User: A loop phenylalanine stands out among the arginines and histidines of this site, on an orphan protein from Gammaproteobacteria. What makes a minibinder suit it?

Target: MIFKDKCIKLGLPEPQSYHNQANYVKYLLLQGLTFNTRKARFVGIHNLHSLISKLKRKGLPIETRHGAVWCPFTNTTPPQAVDIISMTPENLAEYQSKKSREEN

Starting binder: GSLVLDKMRRYAPNYWYLKFKDKRSGRFYSSESLLEYDPDKGVYILFINDVYRVPKRLRKEFVRKALRFLRKELPKKVLRNLVVKAY

Predicted complex (target, then binder):
Amino acid sequence: MIFKDKCIKLGLPEPQSYHNQANYVKYLLLQGLTFNTRKARFVGIHNLHSLISKLKRKGLPIETRHGAVWCPFTNTTPPQAVDIISMTPENLAEYQSKKSREEN
Amino acid sequence: GSLVLDKMRRYAPNYWYLKFKDKRSGRFYSSESLLEYDPDKGVYILFINDVYRVPKRLRKEFVRKALRFLRKELPKKVLRNLVVKAY
């Protein structure tokens, strides 16, 4: 379950009817967006660490780091580190190029 | 058990921070736990989060103790219709 209204509140793309949690997170990363555990929980995604592992196994070049990030539930930045994920512009371009060649 | 509660803060009406100390190792483990309502199933779901970061030998104790302290914060209406998930 992904909460559409909370995605919009965070300035994230609206999830579509065909999105599940894994392909929504993939979609965000392919848009060049950074995502994190606290934003994920706010929109209803409670197992981001497992989704990251699944997406990496499927070939997504996801960069993961740990850090303190703003929490949408509290509008503060608690000091506990959480997962922060993105795809670098270089890795995103490479992934998109590889996918384009495979479609031929 | 070896886990003792070090700190508990209610950051928002449905959102808590819990920090436990492992007496044996001196290490700390925390959860950012939250309560949601599932209108389709008509149940409340308490997510005990950050369990995957806890050593496997401590996970059952971590969840059990987190739940014990969190239940004290929940009204009877919620407790009667509660599902617990740990991640």

Reply: Editing the binder and comparing each design with the running best offers clues. All structures and outcomes here are computed predictions, not measurements.

User: Binder Ala12, in the first strand, only grazes target Phe73. What does A12R do?

Reply: It ties with the start in silico. The binder's pose shifts, Arg12 finds no steady partner, and binder Tyr15 loses target Cys71. Alanine stays.

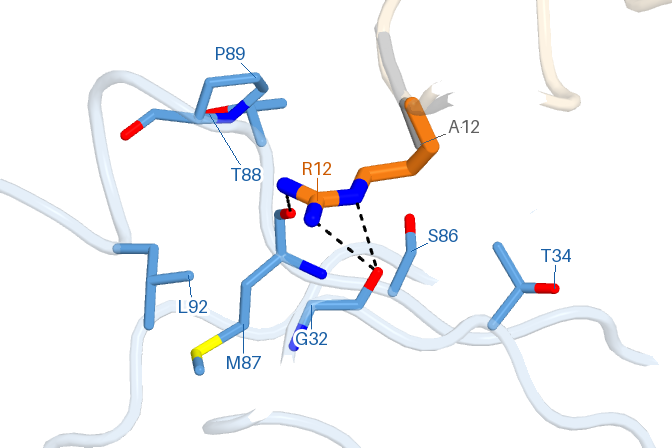
A12R near target Thr34, Met87 and Pro89, with the old binder laid onto the new pose, the old side chain gray, the new orange and target residues blue. Only one of the repeated predictions is pictured each time, with dashes for its possible hydrogen bonds; the text goes by what most predictions agree on, which may be fewer bonds.

User: Binder Glu36 rests against target Phe3 and hydrogen-bonds to target His46. What about E36H?

Reply: The result is about even, so the edit is dropped. Histidine keeps the Phe3 contact, while binder Asn49 picks up a hydrogen bond to His46, possibly compensating.

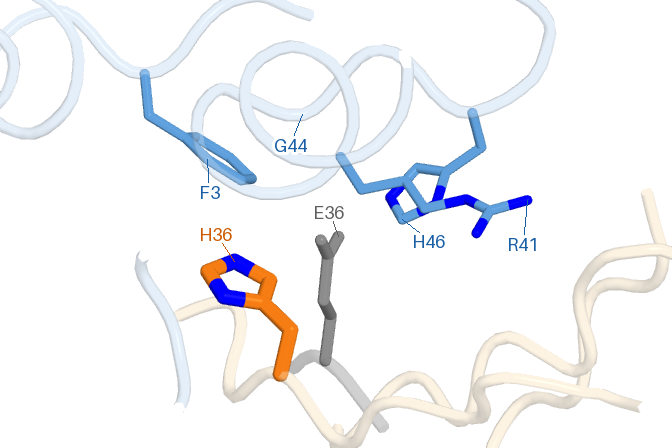
E36H with target Phe3 and His46.

User: Binder Asn14 brushes target Phe73, and binder Glu32 forms salt bridges with target Arg38 and Arg41. How does N14V+E32D fare?

Reply: The pair underperforms in silico. Val14 has no lasting contact and Asp32 keeps both bridges. This design alone cannot assign blame.

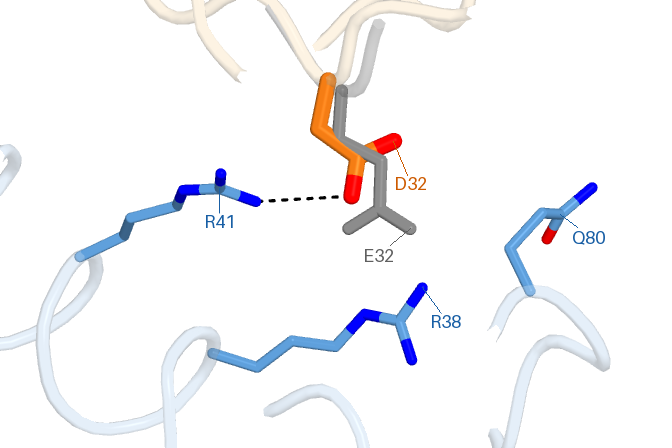
E32D with target Arg38 and Arg41.

User: And E36N, replacing the glutamate that meets target Phe3 and His46?

Reply: It underperforms the start. Asparagine hardly reaches His46 and loses Phe3. Since glutamate and histidine both touch Phe3, asparagine may be too small.

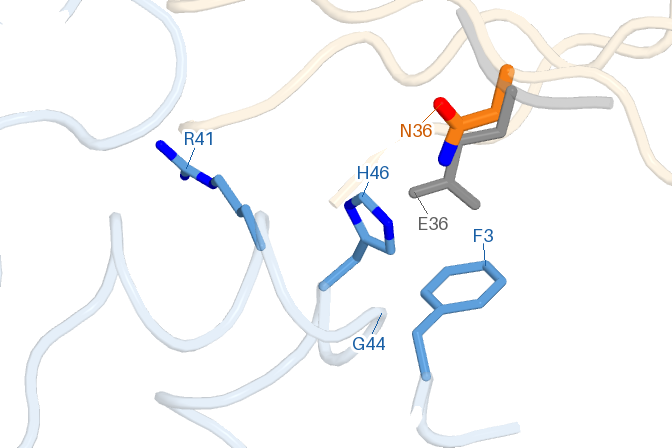
E36N with target Phe3 and His46.

User: Binder Tyr15, in the second strand, lies against target Cys71, Phe73 and Thr74. What follows from Y15E?

Reply: In silico, this design underperforms. Glutamate retains only Phe73, and a charged, flexible chain probably covers this loop less well than a ring.

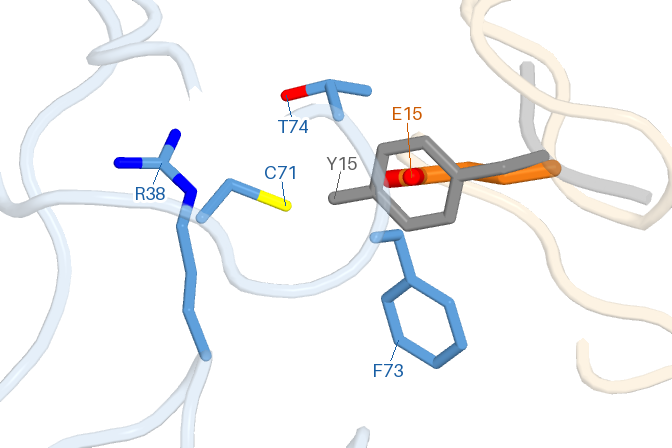
Y15E with target Cys71, Phe73 and Thr74.

User: E36F+R53F replaces that same Glu36 along with binder Arg53, which hydrogen-bonds to target Ala81's backbone and pairs with target Asp83. What happens?

Reply: It underperforms by a wide margin. The binder cannot be placed reliably, so its new contacts are unknown. Losing polar links at both positions may matter, but neither edit is isolated.

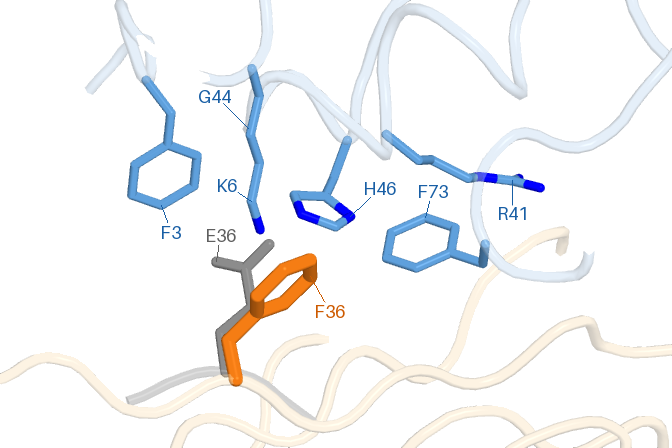
E36F with target Phe3, Lys6 and His46.

User: What about Y15F, at the tyrosine covering target Cys71, Phe73 and Thr74?

Reply: It matches the start, which remains the running best. Phenylalanine keeps those contacts. Given the glutamate result, the ring seems to matter and the hydroxyl seems dispensable.

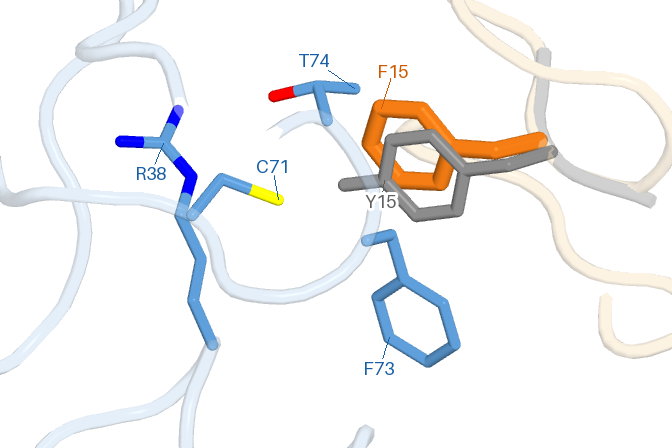
Y15F with target Cys71, Phe73 and Thr74.

User: Binder Lys21, in the second strand, has no steady target partner. Does K21Y matter?

Reply: Performance is essentially unchanged. Tyrosine finds no partner either, probably because it lies away from the interface.

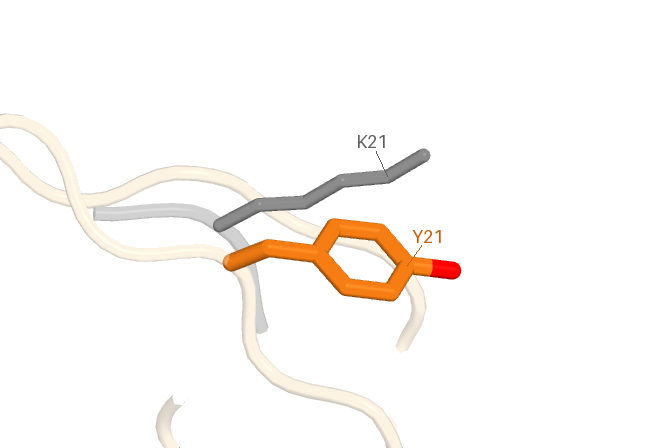
K21Y, with no target residue close enough to draw.

User: How does E32D do alone, at the third-strand glutamate bridging target Arg38 and Arg41?

Reply: It underperforms in silico, so it could account for the earlier pair's result. Both bridges persist, leaving the loss unexplained by contacts. Aspartate is one carbon shorter and may meet the arginines with poorer geometry.

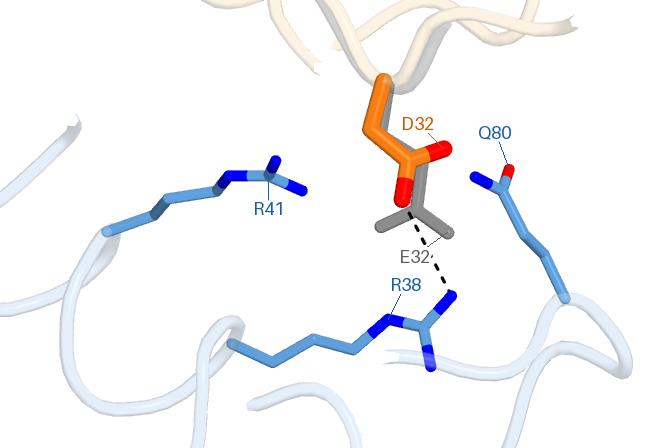
E32D with target Arg38, Arg41 and Gln80.

User: Binder Ser30, on the same strand, skims target Gln80. And S30N?

Reply: The design comes out level with the start. Asparagine also only skims Gln80, apparently adding nothing.

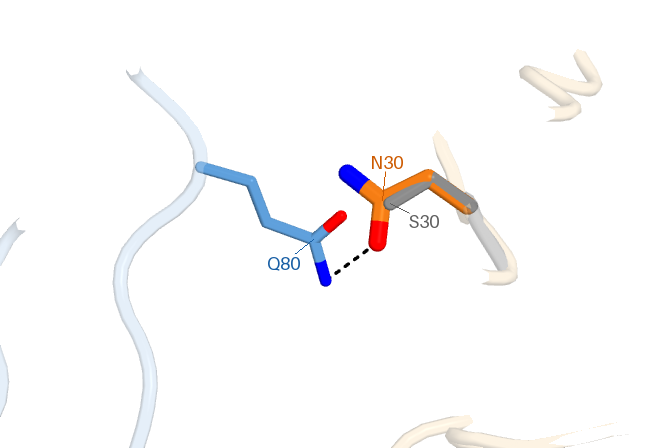
S30N with target Gln80.

User: Binder Met8 has no steady target contact, while binder Asn49, in the fourth strand, leans on target Arg41. What does M8F+N49Y give?

Reply: It outperforms the start in silico and becomes the running best. Phe8 makes no lasting contact, but Tyr49 lies against target Arg41 and His46 and hydrogen-bonds to the histidine. Elsewhere, binder Tyr11 gains target Pro78, binder Asp50 hydrogen-bonds to target Gln80, and binder Glu36 trades target Phe3 and His46 for a salt bridge with target Lys6. An aromatic ring suits the flat groups of arginine and histidine, making Tyr49 a plausible contributor, though the two edits cannot be separated.

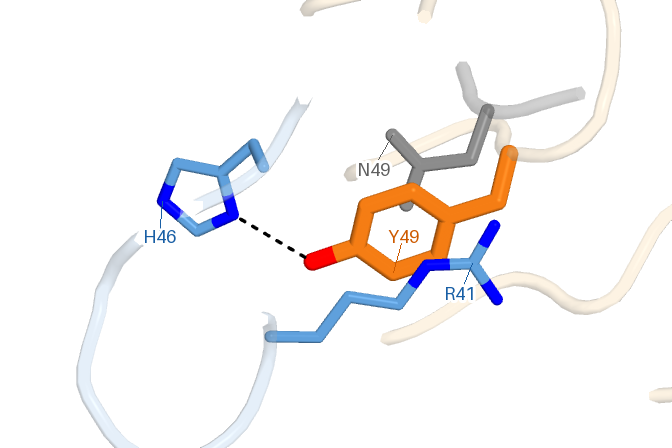
N49Y with target Arg41 and His46.

User: Binder Tyr11, in the first strand, now touches target Pro78. What comes of Y11W?

Reply: This design outperforms the running best and replaces it. Tryptophan spans target Thr74, Pro78 and Gln80. Its broader ring probably covers the loop well enough to outweigh two lost hydrogen bonds, from binder Asp50 to target Gln80 and from binder Arg53 to target Ala81.

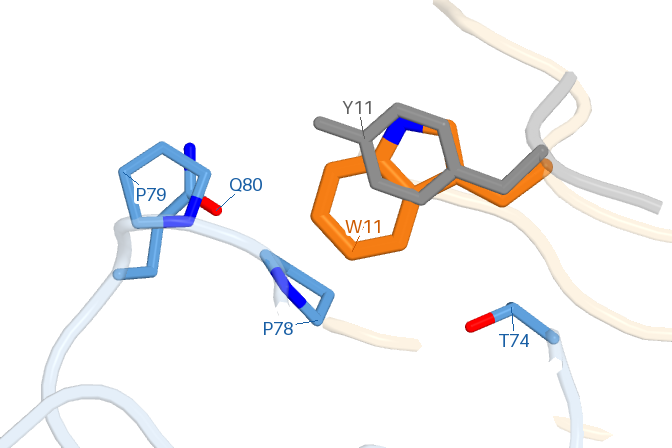
Y11W with target Thr74, Pro78 and Gln80.

User: Binder Tyr52, in a loop, sits against target His49. How about Y52S?

Reply: It underperforms in silico. Serine holds no steady contact, suggesting that the ring against His49 is useful. Other contacts rearrange too: binder Trp11 loses target Gln80, and binder Glu36 returns to its earlier partners.

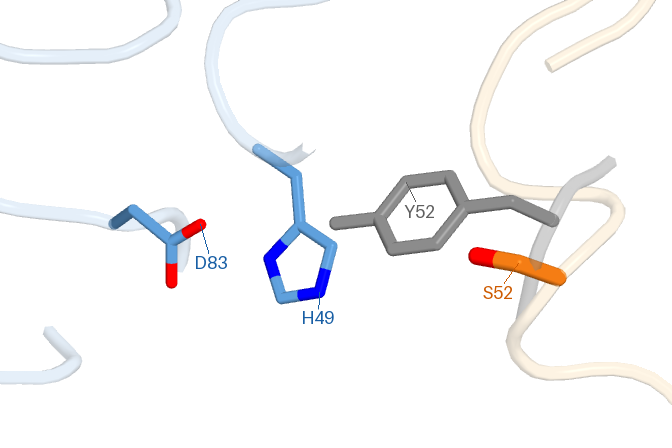
Y52S with target His49 and Asp83.

User: Binder Lys60, in the helix, has no regular contact with the target. What does K60R change?

Reply: Very little, so lysine stays. Arginine also remains off the interface, and a new hydrogen bond from binder Tyr17 to target Gln80 brings no evident benefit.

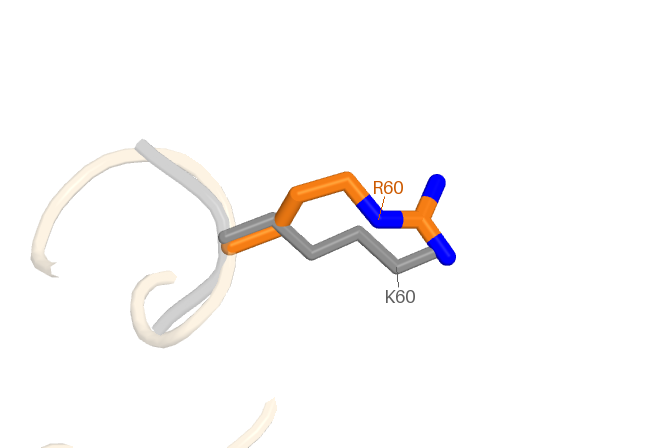
K60R, with no target residue close enough to draw.

User: And W11E, where the binder's tryptophan spans target Thr74, Pro78 and Gln80?

Reply: The design underperforms heavily. Glutamate merely grazes Thr74, while binder Ala12 loses that threonine and binder Glu36 loses target Lys6. The order of tryptophan, then tyrosine, then glutamate suggests that this loop rewards broad aromatic surface.

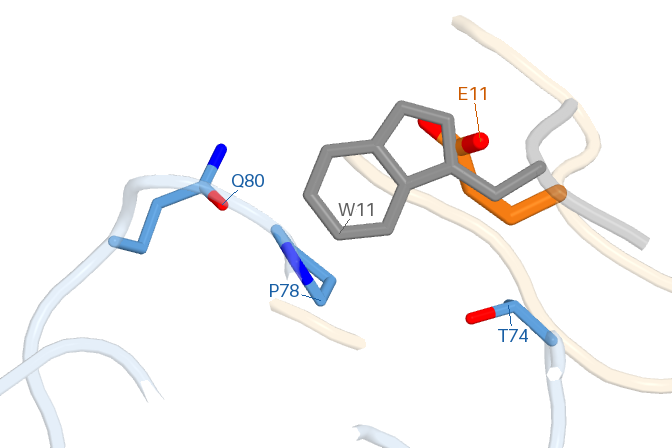
W11E with target Thr74, Pro78 and Gln80.

User: Binder Tyr17 rests on target Gln80, and binder Tyr52 on target His49. What is the outcome of Y17Q+Y52H?

Reply: In silico, it greatly underperforms the running best. His52 still meets His49, but Gln17 scarcely reaches Gln80. Binder Trp11 also loses Gln80, and binder Glu36 its salt bridge. Poorer coverage of Gln80 may contribute, though either edit could be responsible.

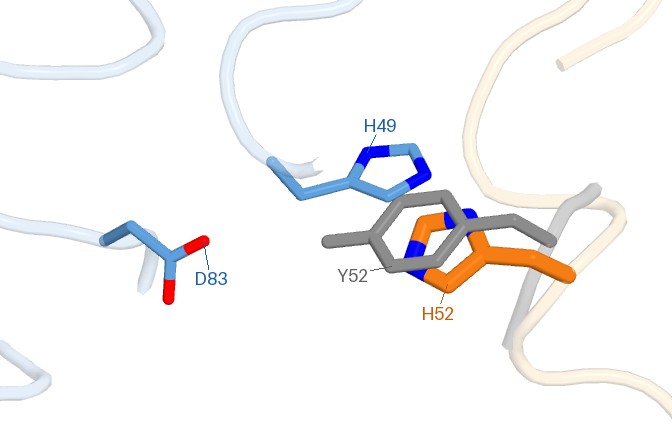
Y52H with target His49 and Asp83.

User: In the running best, binder Ala12 touches target Thr74. How does A12R fare here?

Reply: It draws level and is not kept. Arginine contacts Thr74 and hydrogen-bonds to its backbone, and binder Tyr17 and Arg53 gain hydrogen bonds too. However, binder Trp11 loses target Gln80 and binder Glu32 its bridge to target Arg41, so the changes may cancel.

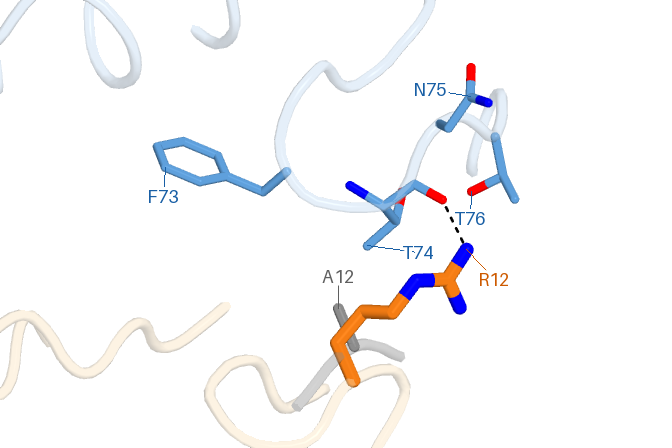
A12R with target Phe73 and Thr74.

User: What about K21Y on this background, where binder Lys21 still lacks a target partner?

Reply: Again there is no appreciable difference. Tyrosine makes no steady contact, consistent with a position outside the interface.

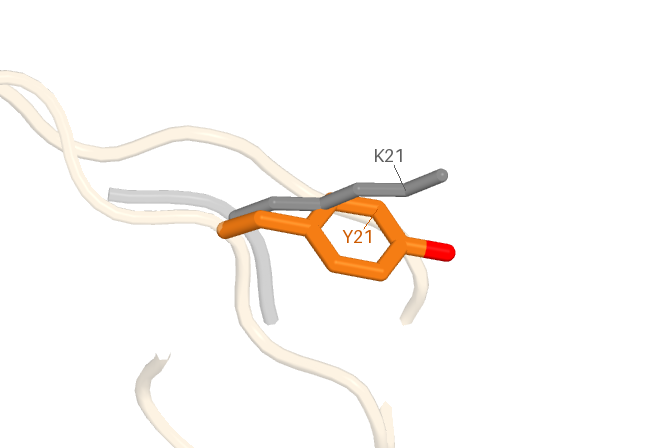
K21Y, with no target residue near enough to show.

User: Which design is best overall, and what does this target want?

Reply: The best carries M8F+Y11W+N49Y and far outperforms the start in silico, with a confidently predicted interface.

Final binder: GSLVLDKFRRWAPNYWYLKFKDKRSGRFYSSESLLEYDPDKGVYILFIYDVYRVPKRLRKEFVRKALRFLRKELPKKVLRNLVVKAY

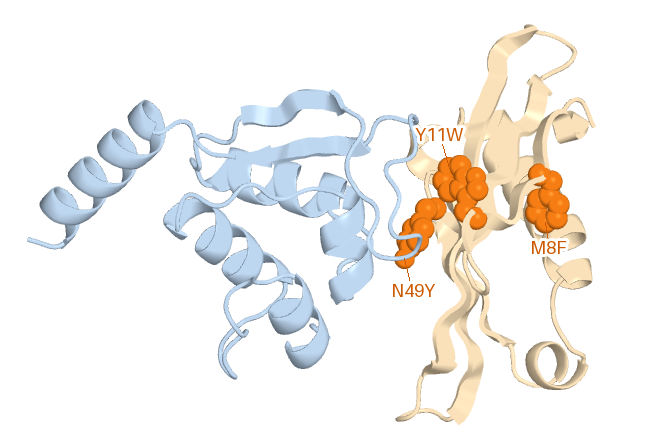
The final complex, with the target pale blue, the binder pale orange and side chains that differ from the start as orange spheres.

The predictions favor aromatic cover for the target's loops: tryptophan at binder position 11 over target Thr74, Pro78 and Gln80, and tyrosine or phenylalanine at position 15 over target Cys71, Phe73 and Thr74. They also favor binder Tyr52 against target His49. Binder Tyr49, beside target Arg41 and His46, and binder Tyr17, on target Gln80, look useful, although their evidence comes from paired edits.

Among the binder's polar positions, 32 does better with glutamate than aspartate facing target Arg38 and Arg41, while 36 accepts glutamate or histidine on the starting background. Binder Leu34, Phe47, Asp50 and Tyr87 also contact the target but are untested.

The predictions disfavor swapping interface rings for small or acidic side chains and shortening either of those glutamates, and they show no gain from the single edits at binder positions 12, 21, 30 and 60.